Designing a nanobody against a DUF4468 protein

The target, a DUF4468 domain-containing protein from a Marinimicrobia bacterium: MRLIFILIFNSTVFLCAQGKWYLGNLKGVDELSIHIEIDSLQDKLWANRIMNYVELSLGQTKIRIDKEIPIPRLAVEIFIIDNNIDEVSSFMINYCLYNYALPDREYIKSVEDTLITKKFRIHKVYEKEILGQSTSASLHLDIEEAIIEHTSNFVEQWFRDNPFKQF

The starting nanobody: QVQLQESGGGLVQPGGSLRLSCAASGTDIELNDMGWYRQAPGKERELVASIYFTGNTLYAESVEGRFTISRDNVKNTLYLQMNSLKPEDTAMYYCRDDRTDSWGQGTQVTVSS

This is the structural model for those sequences.
Amino acid sequence: MRLIFILIFNSTVFLCAQGKWYLGNLKGVDELSIHIEIDSLQDKLWANRIMNYVELSLGQTKIRIDKEIPIPRLAVEIFIIDNNIDEVSSFMINYCLYNYALPDREYIKSVEDTLITKKFRIHKVYEKEILGQSTSASLHLDIEEAIIEHTSNFVEQWFRDNPFKQF
Amino acid sequence: QVQLQESGGGLVQPGGSLRLSCAASGTDIELNDMGWYRQAPGKERELVASIYFTGNTLYAESVEGRFTISRDNVKNTLYLQMNSLKPEDTAMYYCRDDRTDSWGQGTQVTVSS
Repeated sequence: MRLIFILIFNSTVFLCAQGKWYLGNLKGVDELSIHIEIDSLQDKLWANRIMNYVELSLGQTKIRIDKEIPIPRLAVEIFIIDNNIDEVSSFMINYCLYNYALPDREYIKSVEDTLITKKFRIHKVYEKEILGQSTSASLHLDIEEAIIEHTSNFVEQWFRDNPFKQF
Repeated sequence: QVQLQESGGGLVQPGGSLRLSCAASGTDIELNDMGWYRQAPGKERELVASIYFTGNTLYAESVEGRFTISRDNVKNTLYLQMNSLKPEDTAMYYCRDDRTDSWGQGTQVTVSS
């Protein structure tokens, strides 16, 4: 038990050293579109409700929601696997922001090039996976609550990455 | 301006196969949710298959296992491979770009002896 605590503390220090790269991912995100993807043709009303929850949570920021742009795109992918035993369903949610980004090596080369926009690539600059299980009765509510919580976490990181846009 | 042009329809016997193509211009289909729809005479237009920008696919129950939606992002072209065709698959088939709400003019598929 005590040796496990010591190793955990050392691992924590390692994670802190990596966190700097992660914390800059949302800098300069001033607009985005929202994309809700569910693996069912019959869930459009539910997708619209999820869209509204995400939009409401983003309303704390100055981010403009623009349905006409493809990138930056906040994508919420919902996958549901029904378990016919005990009426339990498993779900996975991918919560991602897609944006234009350069690999570090390409960025160094492009600083001397006036056509930098031709070298940008679309990447997942923010990504969270959520895995869970729910009964059929609570499935939609549990998924909605998870999405609301992760949108709140996205907003918190956006403020950390854009400290001067709060004024 | 988005333009979608379908091709590859025709007359085929039951059990046969066809491959539909939808050439897109004025949009980058890699960034879009794309779909194939069909409309038989006297019926409402219905979704046949979708491919999301993520690459995930969705099929109508009536065609699942027989039809395959795909895309070629280099050629900017959407495809529908239709196997084991049945007379009830007879319809005008349309390509749609969901992001821009753009439609092609359609290609006729007729399945009959």

The site spans target strands carrying H35, E37, R73, E77 and F79, with adjoining loops around L41 and P70. At the start, the nanobody's CDR2 meets the strands and the L41 loop, CDR1 contacts H35, P70, I71 and R73, and CDR3 reaches E68 and P70. Numbering runs sequentially along each chain, without an antibody scheme. All structures and binding effects here are computed rather than measured.

What happens when the starting nanobody takes Y52R, N56K and Y59F? It is predicted to bind far more weakly. Originally, binder Y52 rests against target E37, binder N56 hydrogen-bonds to E37 and E77 and touches F79, and binder Y59 grazes L41. No reliable complex emerges for the variant, so contacts cannot explain the loss or single out a substitution. The start remains the running best.

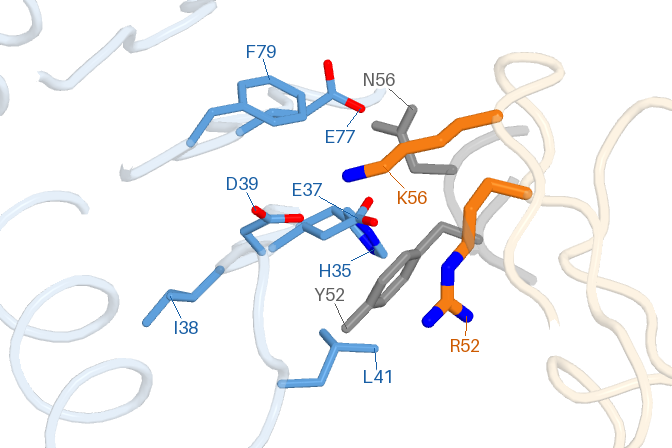
N56K and Y52R near target E37, E77 and F79, with old side chains gray, new ones orange and target residues blue. Here and below, any dashes link polar atoms that lie close in one sampled model; only those that persist from model to model count as bonds in the text.

How does the starting nanobody respond to N56R, L58P and D101G? This set is predicted to strengthen binding, and all three carry forward. Binder R56 gives up the hydrogen bond to target E77 but forms salt bridges with E37 and D39, bonds to the I78 backbone and stays against F79. Binder P58 keeps target L41 but loses S40, while position 101 makes no lasting contact either way. Arginine's reach across the acidic patch is a plausible cause, though the substitutions are not separated.

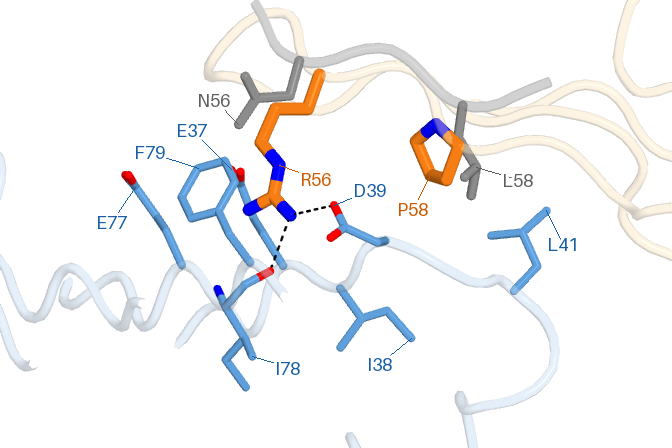
N56R and L58P with target E37, D39, L41, I78 and F79.

What does S50G do to this running best? It is expected to hurt binding and is dropped. In CDR2, binder S50 only brushes target L41, and glycine has no steady contact. So small a difference explains little, though glycine may loosen the local backbone.

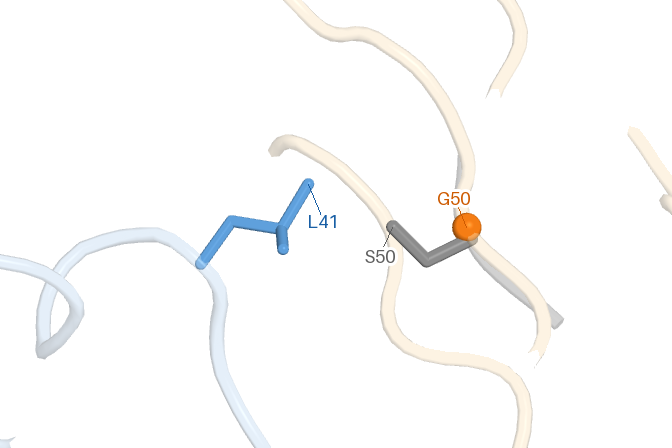
S50G beside target L41.

How does R56Y fare? It is expected to reduce affinity sharply, and arginine stays. The variant cannot be placed on the target with confidence. Neutral tyrosine could not form the salt bridges to target E37 and D39, which may account for the loss.

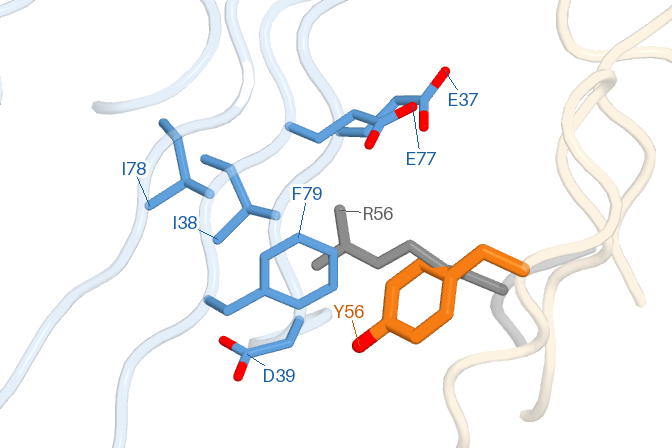
R56Y among target E37, D39, I78 and F79.

What follows from combining D33Y, F53W and Y59L? The design is predicted to bind more weakly and is set aside. In CDR1, binder D33 has a hydrogen bond to target H35 and a salt bridge with R73, whereas tyrosine merely leans on H35. In CDR2, W53 keeps target R73 and Y98 and adds I122, and L59 gains a backbone bond to target L41. Binder E61 loses its bond to Q42. Losing the aspartate's polar contacts may outweigh the gains, but this design cannot establish that.

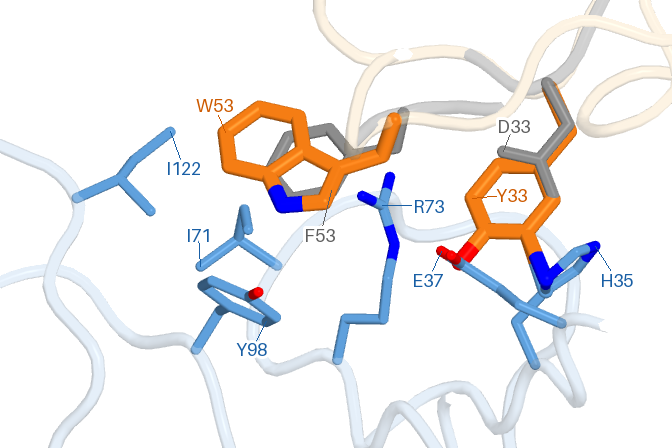
D33Y and F53W with target H35, R73, Y98 and I122.

What about L31I, Y52M and R99E, one in each CDR? Together they are predicted to weaken binding greatly, and none is kept. In the running best, binder L31 touches target P70 and bonds through its backbone to R73. Binder Y52 lies against E37 and bonds to the I38 backbone, while binder R99 contacts P70 and the E68 backbone. Without a trustworthy model of the new complex, the cause stays open.

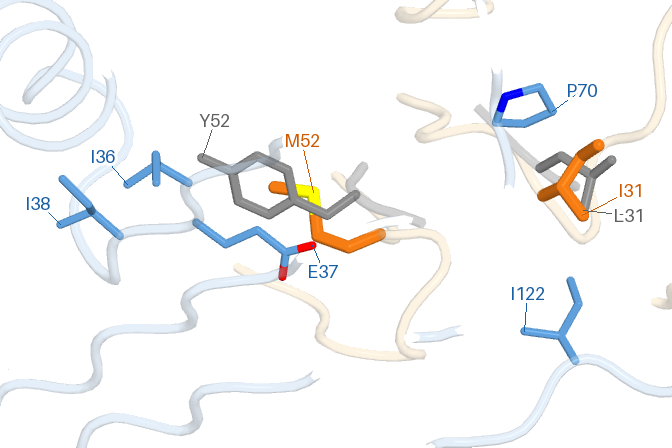
L31I and Y52M near target E37, I38 and P70.

How does Y59R alone change things? It is expected to enhance affinity greatly, giving a new running best. Where tyrosine hardly reaches target L41, binder R59 makes backbone-to-backbone hydrogen bonds with D39 and L41 and rests on S40. Binder P58 also gains S40 and F53 gains H35, although E61 loses Q42. Because the new bonds use the main chain, arginine probably acts indirectly, helping this stretch settle along the target loop.

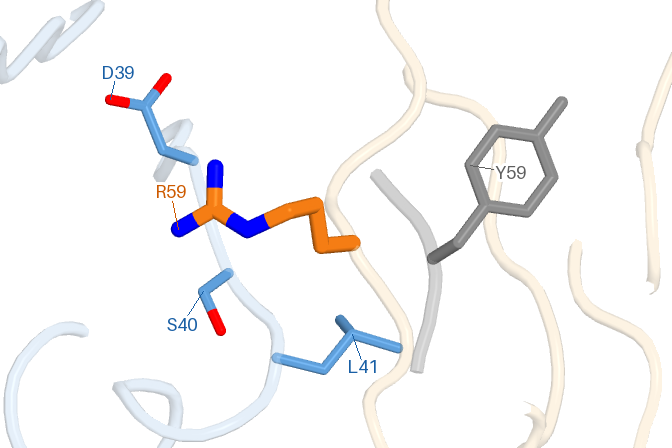
Y59R alongside target D39, S40 and L41.

With R59 in place, what does R56V do? The design is predicted to bind much more weakly and is discarded. It yields no dependable bound structure, but short, uncharged valine presumably cannot replace arginine's links to target E37, D39 and the I78 backbone.

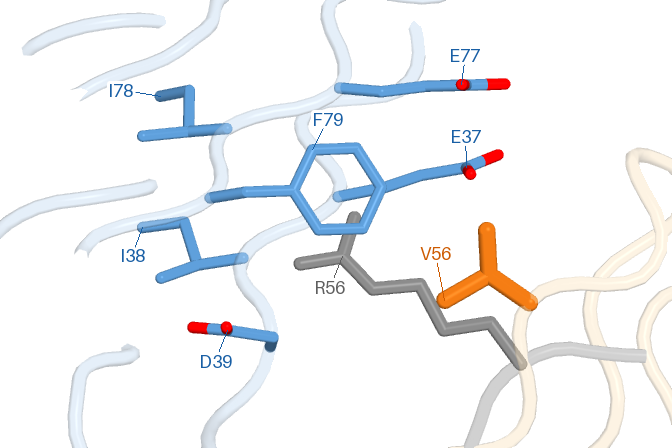
R56V with target E37, D39, I78 and F79.

What is the effect of P58A in CDR2? It is predicted to weaken binding, so proline stays. Alanine keeps target L41 and trades S40 for D39, while neighbouring binder R59 loses its backbone bond to D39. Contacts gained elsewhere, including a salt bridge from binder D33 to target R73, apparently do not compensate. Proline's ring may hold the backbone in a shape suited to pairing with the loop.

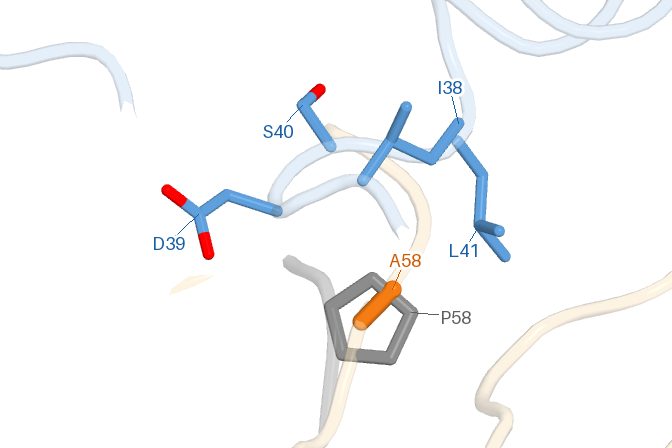
P58A against target I38, D39, S40 and L41.

And P58K at the same position? It is expected to hurt binding severely and is also dropped. Lysine touches target L41 but not S40, and binder R59 loses its backbone bonds to both D39 and L41. This fuller disruption accompanies a larger penalty than alanine's, suggesting that the backbone pairing matters.

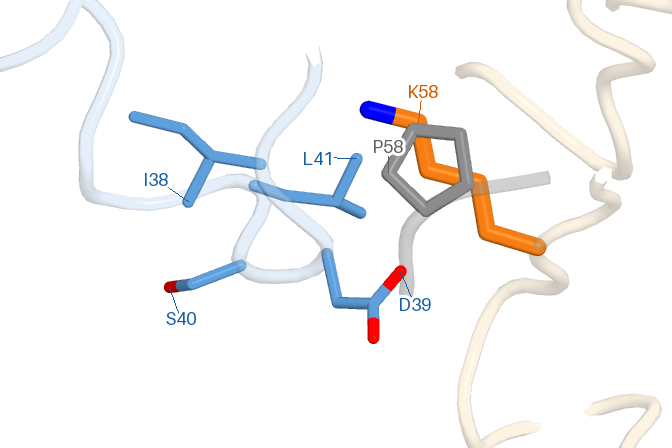
P58K against target I38, D39, S40 and L41.

What comes of D33T in CDR1? It is expected to reduce affinity substantially, and aspartate is retained. Binder D33 hydrogen-bonds to target H35, whereas threonine finds no stable partner. Binder R56 also shifts a salt bridge from target E37 to E77, F53 loses H35, and P58 loses S40. The aspartate may therefore help align the wider interface.

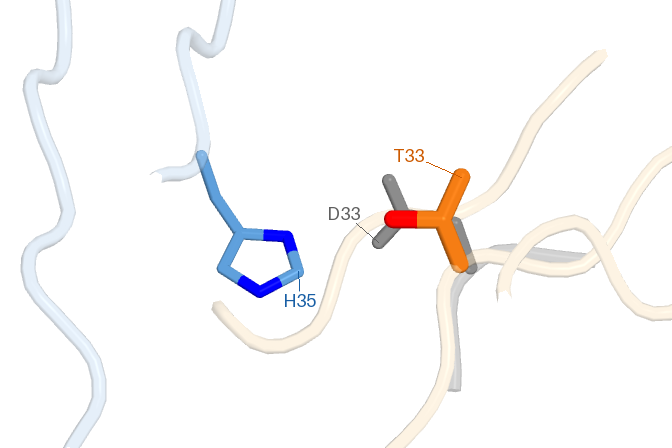
D33T beside target H35.

How do R56A, R59S and R99Y fare together? The design is predicted to bind far more weakly, leaving the running best unchanged. The replaced arginines engage, respectively, the target's E37 and D39 side chains, its L41 loop and its P70 loop. No convincing binding arrangement is found for the variant, and the loss cannot be divided among the substitutions.

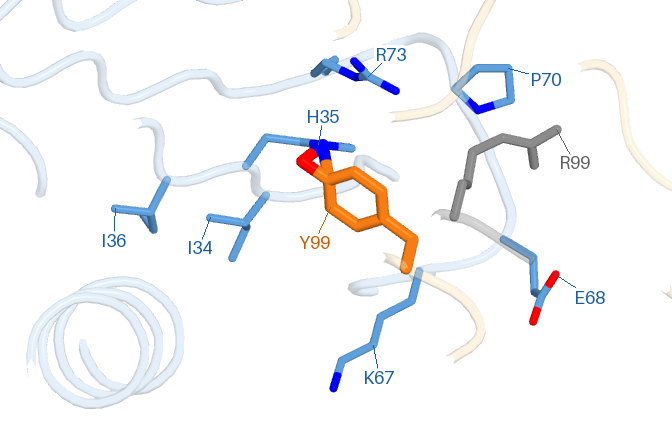
R99Y near target H35, E68, P70 and R73.

What does R59L do by itself? It is predicted to weaken binding greatly, so R59 stays. Leucine only skims target L41, without the backbone bonds to D39 and L41 or the contact with S40. Leucine does bond to L41 in the earlier combined design, but only arginine is seen to pair with D39 too, perhaps because its charge suits that acidic neighbourhood.

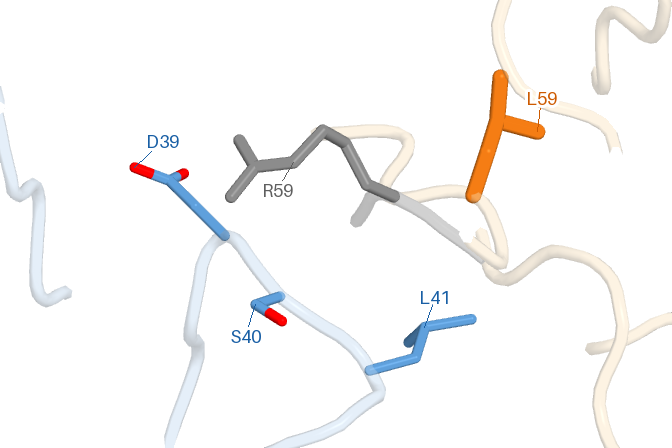
R59L alongside target D39, S40 and L41.

In CDR3, how does R99W perform? It is expected to hurt binding and is not kept. Tryptophan retains target P70 and the bond to the E68 backbone, removes a positive charge near R73, and adds packing against S33, I69 and R73. These contacts do not explain the result, though binder L31 loses P70, hinting that the large ring crowds it.

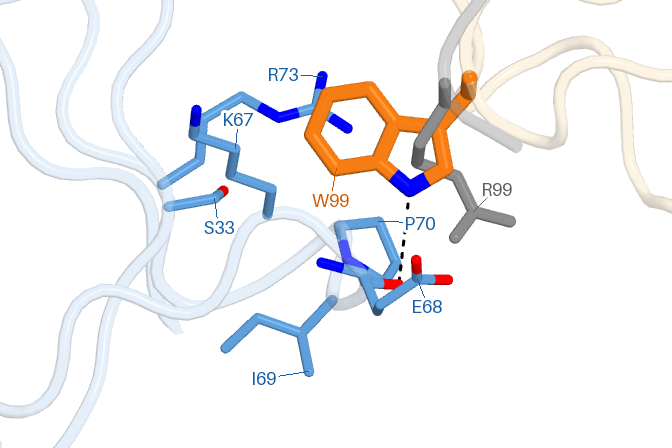
R99W among target S33, E68, I69, P70 and R73.

What about R99Q? The design is predicted to bind more tightly and becomes the running best. Glutamine exchanges the bond to the target's E68 backbone for hydrogen bonds to H35 and the backbone of K67 and I69, while nestling against E68, I69 and P70. Binder D33 gains a salt bridge with target R73, and F53 trades H35 for I71 and I122. Since tryptophan also removes the charge near R73, glutamine's smaller size and hydrogen bonding are the likelier explanation.

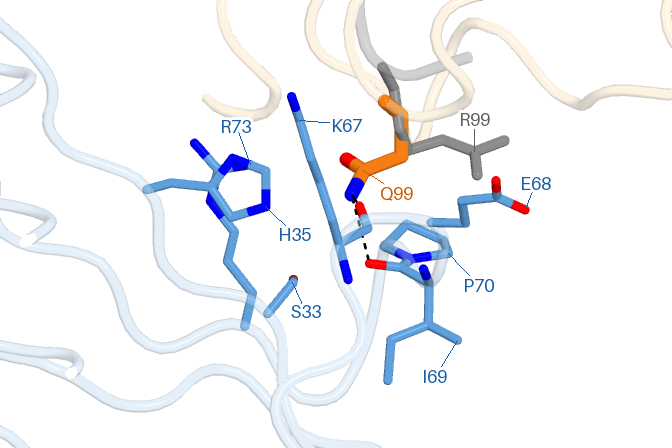
R99Q among target H35, K67, E68, I69 and P70.

What does F53K do in CDR2? It is expected to reduce affinity sharply and is rejected. Binder F53 sits among target I71, R73, Y98, K119 and I122, with its backbone bonded to K119. The variant's placement is uncertain, but lysine would plausibly sacrifice aromatic packing and bring a positive charge close to R73 and K119.

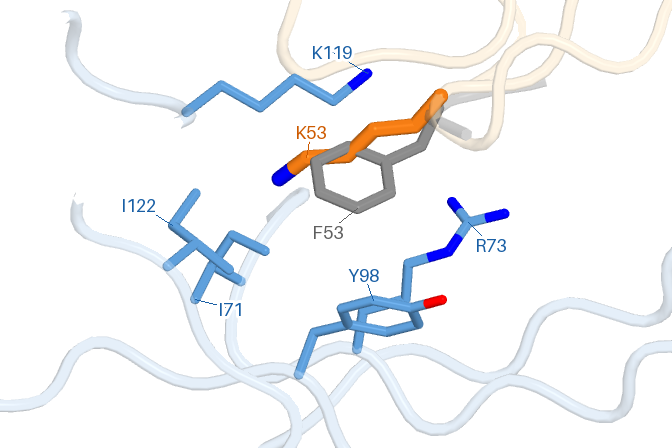
F53K overlaid on the earlier design's pose, with target I71, R73, Y98, K119 and I122.

The best design overall carries N56R, L58P, Y59R, R99Q and D101G. It is predicted to bind far more tightly than the start, with a confidently modelled interface.

Its sequence: QVQLQESGGGLVQPGGSLRLSCAASGTDIELNDMGWYRQAPGKERELVASIYFTGRTPRAESVEGRFTISRDNVKNTLYLQMNSLKPEDTAMYYCRDDQTGSWGQGTQVTVSS

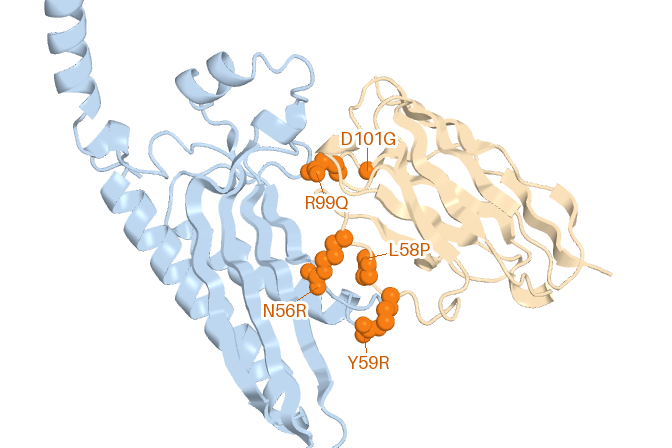
The whole final complex, with the target pale blue, the binder pale orange and side chains that differ from the start as orange spheres.

The predictions favor an interface carried largely by CDR2: arginine at binder position 56 to reach target E37 and D39, and proline at 58 with arginine at 59 to pair backbones along the D39 to L41 loop. They also favor aromatic phenylalanine at 53 against target Y98 and I122, aspartate at 33 for H35 and R73, and neutral, polar glutamine at 99 for H35 and the P70 loop. Binder L31, Y52 and G101 are never tested alone, so their value is less clear. The predictions disfavor tyrosine or valine at 56, alanine or lysine at 58, leucine at 59, lysine at 53, threonine at 33, glycine at 50 and bulky tryptophan at 99.